Design review of a minibinder against a Bifidobacterium helix-turn-helix protein

The binder covered a largely helical surface of a helix-turn-helix domain-containing protein from Bifidobacterium. This surface combined two stretches of the target chain, with a hydrophobic centre bordered by polar loops and charged side chains.

Target sequence: MPNTKHAALLTIQEVASVANVSESTVKRWIASGELPRIKLGRRKPNRVRDNRPVRLRIKDVAKLIGATLEDIQTALAGTTGASK

Starting binder, 78 residues: HFFLFFRFSENTSPRELRRIIRELGPLANKYARDRRNYQRELIRLNLQINVYLRKGDYRRARRALRELARLIEEAQSQ

A model of the two together, with the target as the first chain:
């Protein structure tokens, strides 16, 4: 069987593209707690700010928008061609 | 701007539908920015329209686009 464990996590840019909103709007959702964030990797103790990449679970985005995971994945397929 | 909502019909081509949603979607999100009751619904419809277009389901895309236009008009009137 093919391995389908890819890309359960989205960037802020991908969420903004899928939802057709600004990145500022996505950041507002994160700040308000409406969209839980994930920081990738270990926090580096020598830094004043936590600059780890932010990721967003596709299931949390689906819940926020009221869309199915399938619909979000379909929309992402259209945007991945542009990001190449 | 009522005339934008009368520019598409059953005979509107898929190319024109893609143009309309590309222009109308961001405008809808701008008007709904501070109205959370409408923001989620407008975002959901915008996503749904793009999904229908990618699947070639132009009938459902047109139906969803009409609903989006209606919601934008409601948001503008408040």
């Amino acid at each position: 069987m093919p391995n389908t464990k890819h890309a359960a996590l989205l960037t802020i840019q991908e969420v903004a593209s899928v939802a057709n909103v600004s990145e500022s709007t996505v950041k507002r959702w994160i700040a308000s707690g409406e969209l839980p964030r994930i920081k990738l990797g270990r926090r580096k103790p020598n830094r004043v700010r936590d600059n780890r990449p932010v990721r967003l679970r596709i299931k949390d985005v689906a819940k926020l928008i009221g869309a199915t995971l399938e619909d979000i994945q379909t929309a992402l397929a259209g945007t991945t061609g542009a990001s190449k | 701007h009522f005339f934008l909502f009368f520019r598409f019909s059953e005979n509107t081509s898929p190319r024109e539908l893609r143009r309309i949603i590309r222009e109308l979607g961001p405008l809808a999100n701008k008007y709904a920015r501070d109205r959370r009751n409408y923001q989620r619904e407008l975002i959901r419809l915008n996503l749904q329209i793009n999904v229908y277009l990618r699947k070639g389901d132009y009938r459902r895309a047109r139906r969803a686009l009409r609903e989006l236009a209606r919601l934008i008009e409601e948001a503008q009137s408040q």

All structures and outcomes were computed rather than measured, with each edit judged by how a predictive model rated the interface. Every trial was built on and compared with the best design so far, called the parent.

At the start, the binder's first helix lay against target Asn20 and Val21. Its second ran from target Glu34 across Trp29, Ile65 and Val18 to Thr74.

Trial 1. Asn29Ser with Arg44Val gave a large predicted loss. In the binder's first helix, Asn29 had hydrogen-bonded to the backbone of target Asn20, while second-helix Arg44 had rested on target Gly66. Both replacements were shorter and may have lacked the reach, but the variant could not be placed reliably on the target. The parent was kept.

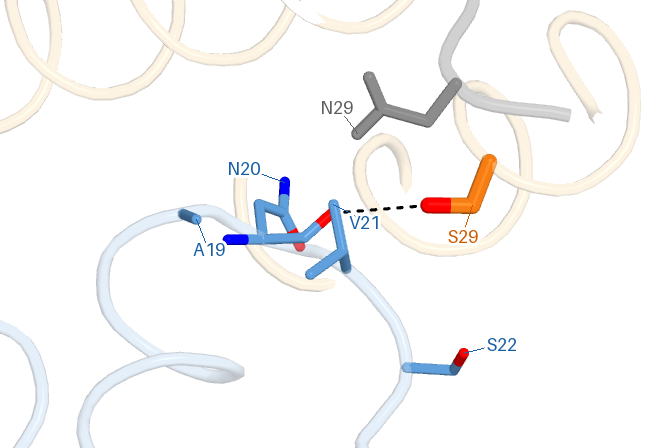
Asn29Ser near target Ala19, Asn20, Val21 and Ser22, with the old side chain gray, the new one orange and target residues blue. These views use one predicted model apiece and draw its polar contacts as dashes; the text goes by what most predictions agree on, which may be fewer bonds.

Trial 2. Ala69Ile with Ala75Ile improved predicted binding, and both edits were carried forward. These positions, in the binder's third helix, made no steady target contact before or after. Elsewhere, binder Gln39 gained packing and a hydrogen bond with target Trp29, while Asn29 lost contact with target Val21 and Arg54 lost a hydrogen bond. The contacts did not explain how the edits helped.

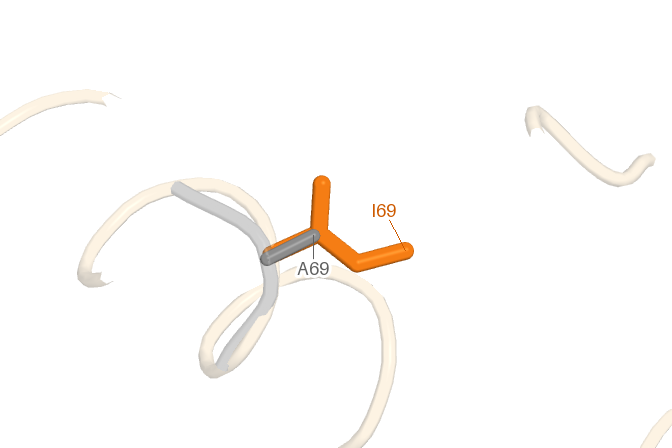
Ala69Ile, with no target residue close enough to be drawn.

Trial 3. Leu47Met with Val51Phe sharply reduced predicted affinity and was discarded. On the binder's second helix, Leu47 had packed against target Val18, and Val51 against target Asp71 and Thr74. The model found no dependable arrangement for the variant. Although both replacements were hydrophobic, a longer chain and an aromatic ring may have fitted this surface poorly.

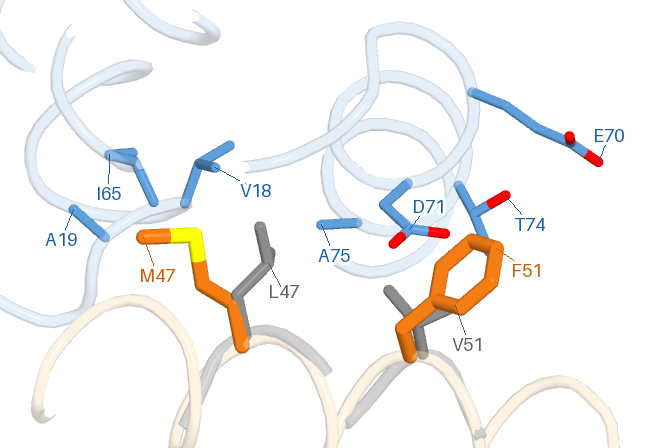
Leu47Met and Val51Phe, overlaid on the earlier design's pose, near target Val18, Ile65, Asp71 and Thr74.

Trial 4. Gln39Glu with Arg54Gly was predicted to be very harmful and was dropped. In the second helix, Glu39 exchanged the glutamine's contacts with target Trp29 for a salt bridge to target Arg28. Arg54 had lain across target Thr74, Ala77 and Gly78, whereas glycine only grazed that region. Binder Arg44 and Lys55 also lost their contacts, suggesting a wider disturbance along the helix.

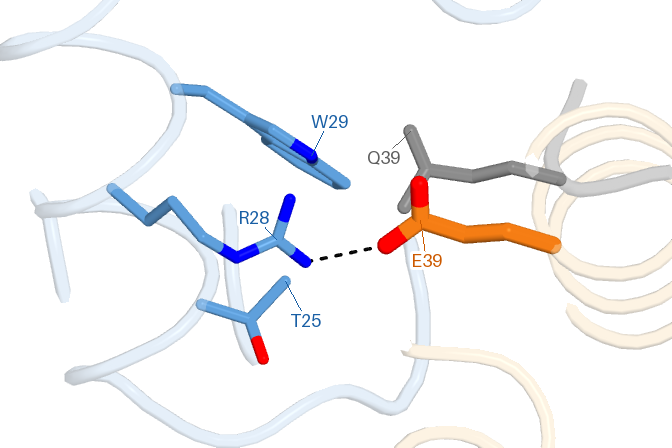
Gln39Glu beside target Thr25, Arg28 and Trp29.

Trial 5. Predicted affinity fell steeply with Arg44His and Lys55Ala, so the parent stayed. Arg44 had covered target Gly66, and Lys55, farther along the second helix, had formed a salt bridge with target Glu70. Shortening both side chains and removing charge could have weakened either site, but the bound structure was too uncertain to tell.

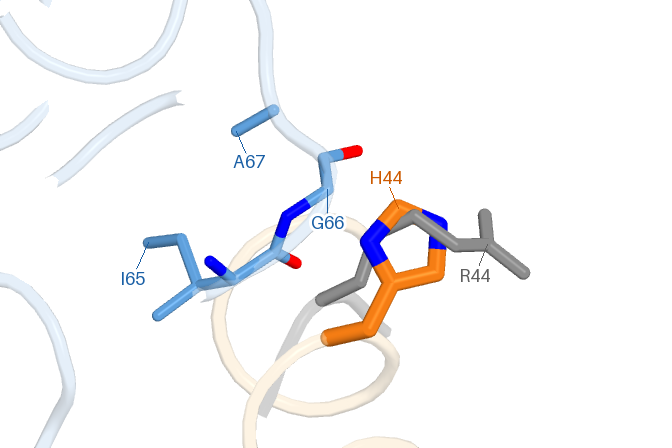
Arg44His near target Ile65, Gly66 and Ala67.

Trial 6. Asn29Phe with Arg40Gln produced a predicted loss and was set aside. Phe29 replaced a backbone hydrogen bond to target Asn20 with packing on target Val21, Thr25 and Trp29. Second-helix Gln40 kept the arginine's contacts with target Lys63 and Ile65 and added a hydrogen bond to the Leu64 backbone. However, binder Gln39 left target Trp29 and the Lys55 salt bridge disappeared, which may have outweighed the new packing.

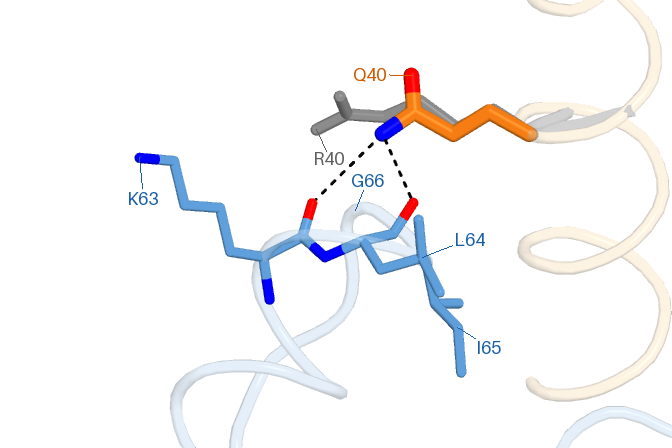
Arg40Gln beside target Lys63, Leu64, Ile65 and Gly66.

Trial 7. Gly25Arg with Arg33Gln left predicted binding essentially unchanged, and neither edit was adopted. In the first helix, Arg25 packed against and hydrogen-bonded to target Asn20, which glycine had only brushed. Position 33, in the following binder loop, stayed at the fringe of the interface near target Arg28. Extra hydrogen bonds did not by themselves make a better design.

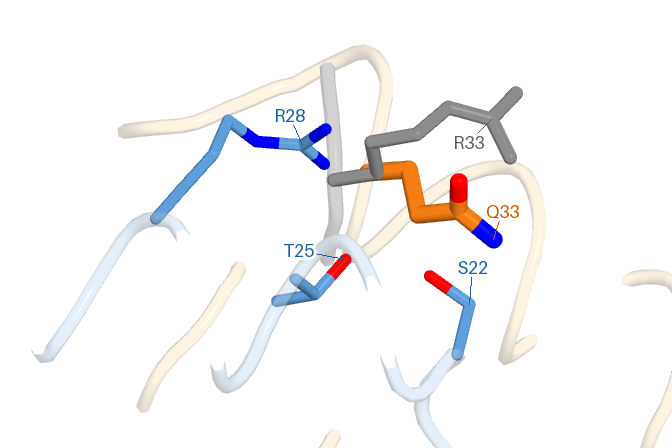
Arg33Gln near target Ser22, Thr25 and Arg28.

Trial 8. Arg44Gln with Lys55Gln brought a large predicted loss and was not kept. The parent's contacts with target Gly66 and Glu70 gave way to an uncertain binding mode. Glutamine was still fairly long and polar, so this result and trial 5 hinted that positive charge mattered at one or both positions.

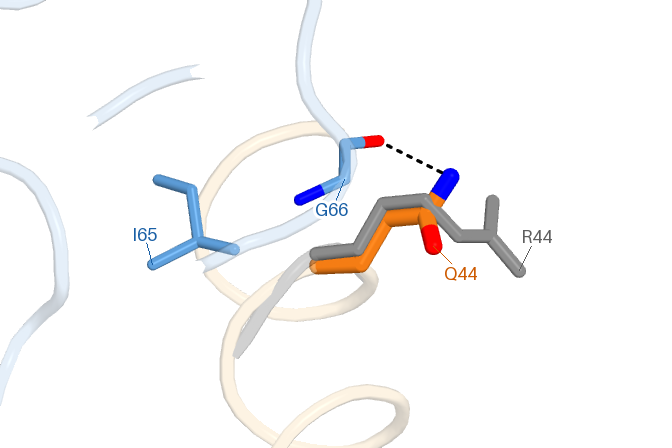
Arg44Gln near target Ile65 and Gly66.

Trial 9. With Pro14Glu and Arg54Gly, predicted binding was greatly reduced, and the parent remained. First-helix position 14 had no steady target contact in either form. Gly54 gave up the arginine's packing on target Thr74, Ala77 and Gly78, and binder Gln39 lost its hold on target Trp29. Glycine at 54, which offered no side chain and tends to loosen helices, was the likelier cause.

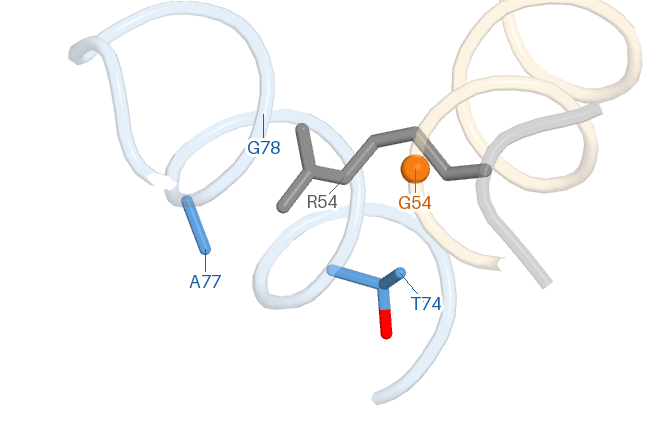
Arg54Gly near target Thr74, Ala77 and Gly78.

Trial 10. Asn29Glu with Arg54Gly lowered predicted affinity and was passed over. Glu29 traded the bond to target Asn20 for packing on Val21 and hydrogen bonds to Ser22 and Thr25, a natural site for a carboxylate at the start of a target helix. Gly54 made only glancing contact, and binder Gln39 and Arg44 lost their partners. Any benefit from the glutamate may have been masked.

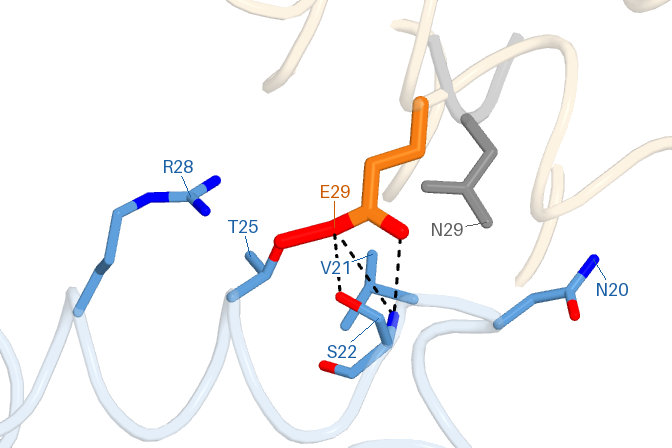
Asn29Glu among target Asn20, Val21, Ser22, Thr25 and Arg28.

Trial 11. Gln39Lys with Leu47Arg was predicted to be strongly harmful and was abandoned. Gln39 had engaged target Trp29, and Leu47 target Val18, but no credible complex emerged for the variant. Lysine may have been repelled by target Arg28, while arginine would have brought a charge into a hydrophobic patch.

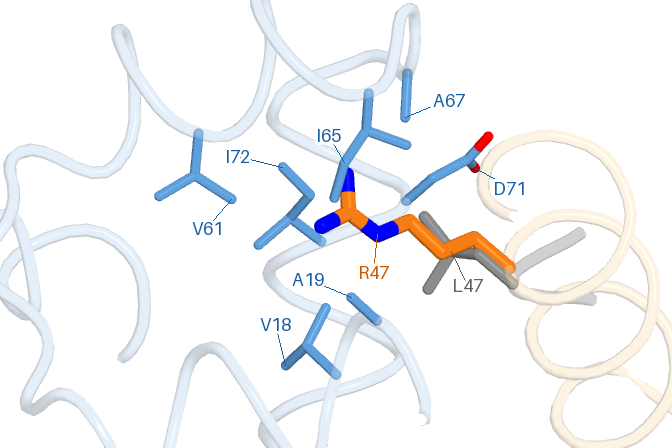
Leu47Arg, overlaid on the earlier design's pose, near target Val18, Ile65, Asp71 and Ile72.

Trial 12. A large predicted loss followed Asn29Asp with Val51Ile, leaving the parent in place. Both edits looked conservative, yet the model could not settle on a bound position. Aspartate could not donate the side-chain hydrogen bond that Asn29 had made to the backbone of target Asn20. Isoleucine may have crowded target Asp71 and Thr74.

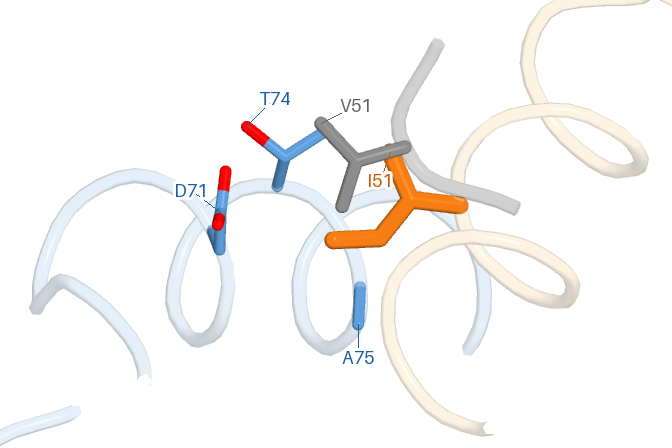
Val51Ile near target Asp71, Thr74 and Ala75.

Trial 13. Gln39Glu with Arg54Ala was predicted to be about harmless, but did not replace the parent. Glu39 again left target Trp29 to pair with Arg28, and Ala54 retained packing on target Thr74. This variant differed from that of trial 4 only at position 54, so alanine was clearly preferred to glycine. Its methyl group, its helix-forming tendency or both probably accounted for that.

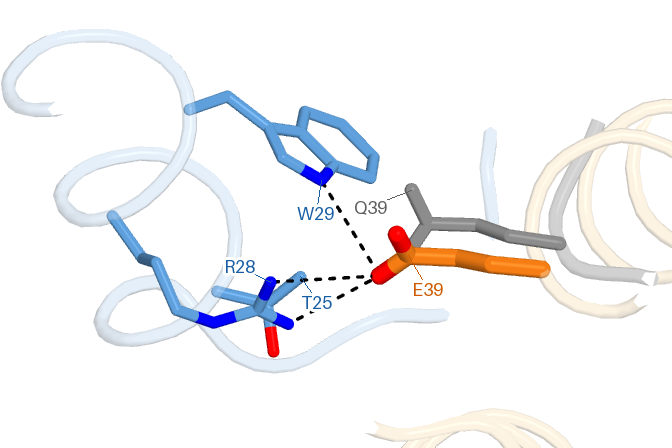
Gln39Glu alongside target Thr25, Arg28 and Trp29.

Trial 14. Predicted affinity fell with Arg40Gln and Lys55Leu, and both were dropped. Gln40 hydrogen-bonded to the backbone of target Lys63 and Leu64, while Leu55 swapped the Glu70 salt bridge for packing on target Thr74. As in trial 6, the bridge and binder Gln39's contacts with target Trp29 were both lost, and the new contacts apparently did not compensate.

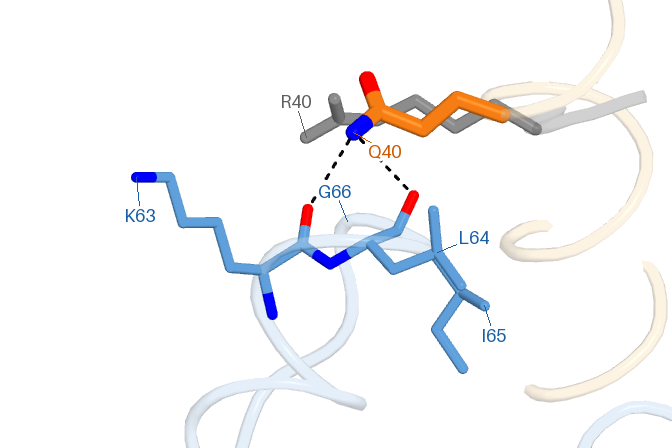
Arg40Gln next to target Lys63, Leu64, Ile65 and Gly66.

Trial 15. Gly25Ser with Asn29Glu gave a predicted gain, and this variant became the parent. Ser25 hydrogen-bonded through its backbone to target Asn20, while Glu29 packed on that residue in place of the asparagine's hydrogen bond. Serine may also have steadied the first helix. The contrast with trial 10 suggested that Gly54 had been the liability there, although neither edit here could be credited alone.

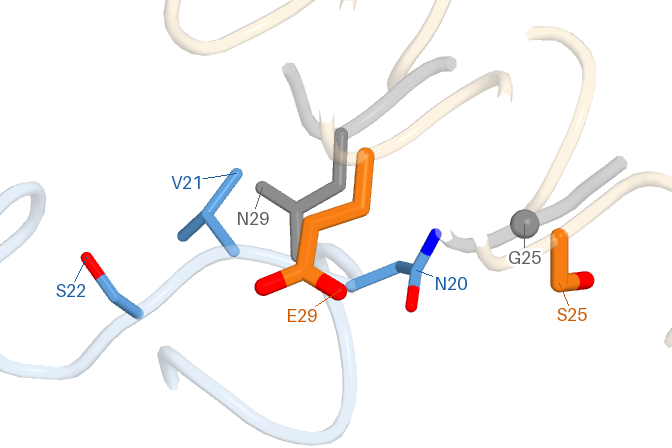
Asn29Glu and Gly25Ser beside target Asn20, Val21 and Ser22.

Trial 16. Gln39Met with Ile43Tyr sharply reduced predicted binding and was not retained. Ile43, in the second helix, had sat among target Ala19, Val21, Trp29 and Ile65, with Gln39 hydrogen-bonded to Trp29. The variant had no trustworthy placement. Tyrosine may have overfilled this hydrophobic hollow, and methionine was a poor substitute for a hydrogen-bonding amide.

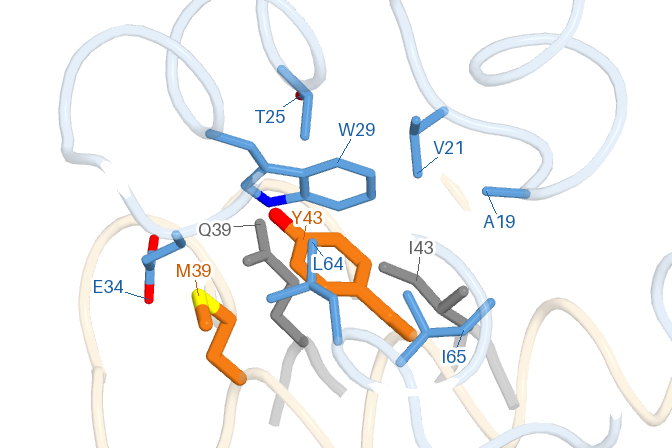
Ile43Tyr and Gln39Met near target Ala19, Val21, Trp29 and Ile65.

Trial 17. Predicted affinity rose with Arg36Pro and Ile43Ala, and both were carried forward. Pro36, early in the second helix where proline is often tolerated, gave up a salt bridge to target Glu34. Ala43 kept contact with target Trp29 and Ile65 but not Ala19 or Val21. Meanwhile, binder Glu29 gained hydrogen bonds to target Ser22, and Arg40 paired with Glu34. The smaller residue may have let the helices settle better, though the proline could also have contributed.

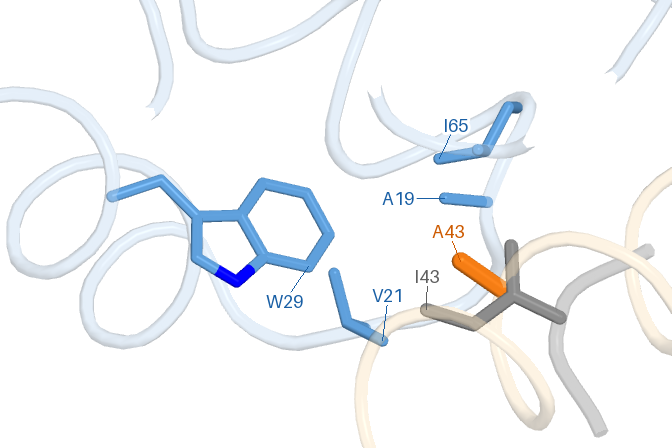
Ile43Ala among target Ala19, Val21, Trp29 and Ile65.

Trial 18. Glu29Gln with Ala43Leu was predicted to be harmful, so the parent was retained. Gln29 turned to target Asn20, abandoning the glutamate's hydrogen bonds to Ser22 and Thr25. Leu43 touched the same target residues as alanine, Trp29 and Ile65, while binder Arg40 lost its salt bridge to Glu34. Either the missing carboxylate or the added bulk could have been responsible.

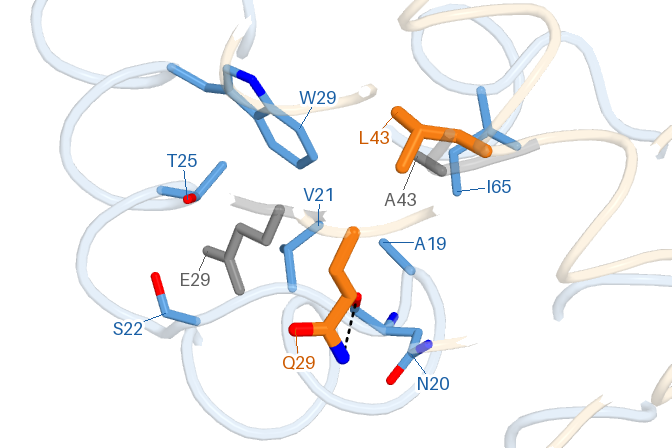
Glu29Gln and Ala43Leu near target Asn20, Ser22, Thr25, Trp29 and Ile65.

Trial 19. Glu29Phe with Asn46Lys caused a large predicted loss and was discarded. Second-helix Asn46 had hydrogen-bonded to the backbone of target Ala19 and Asn20, and Glu29 to Ser22 and Thr25. No reliable complex was obtained. Phenylalanine could not make the glutamate's bonds, and lysine was probably too long to replace the compact amide.

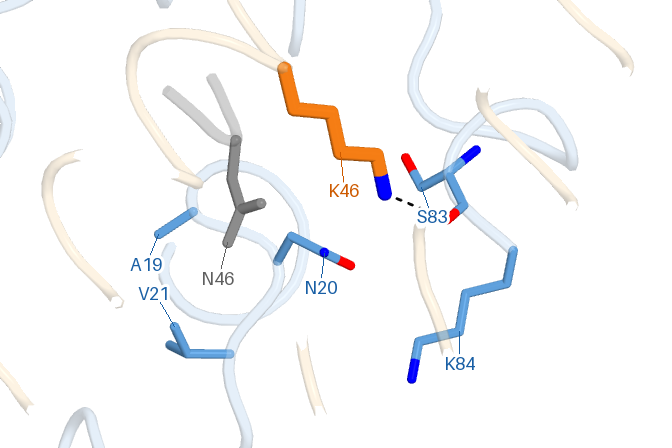
Asn46Lys near target Ala19, Asn20, Val21, Ser83 and Lys84.

The best design came from trial 17 and carried Gly25Ser, Asn29Glu, Arg36Pro, Ile43Ala, Ala69Ile and Ala75Ile. Its predicted binding was greatly improved over the start, and its interface was modelled with confidence.

Final binder: HFFLFFRFSENTSPRELRRIIRELSPLAEKYARDRPNYQRELARLNLQINVYLRKGDYRRARRALRELIRLIEEIQSQ

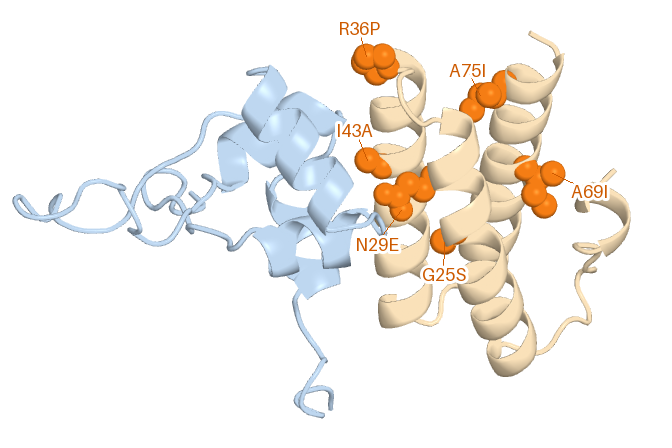
The whole final complex, with the target pale blue, the binder pale orange and side chains that differ from the start as orange spheres.

Because edits came in pairs, most preferences remained inferences. The predictions favored compact hydrophobic side chains along the binder's second helix: Ala43 against target Trp29 and Ile65, Leu47 against Val18, Ile65, Asp71 and Ile72, and Val51 against Asp71 and Thr74.

Around that centre, they favored polar groups matched to the target's loops and helix ends. Binder Ser25 bonded to Asn20, Glu29 to Ser22 and Thr25, and Gln39 to Trp29, while the amides of Asn46 and Asn50 met the target backbone from Ser17 to Asn20. Arginine suited position 40, opposite Glu34, and position 44, over Gly66. Arg54 reached target Ala75 and Ala77, although alanine was tolerated there alongside Glu39.

The predictions argued against glycine at binder position 54, bulkier residues at 43 or 51, phenylalanine at 29, lysine at 39 or 46, and methionine or arginine at 47. Every variant that replaced Arg40, Arg44 or Lys55 also lost predicted affinity, even though Lys55 made no steady contact in the final complex.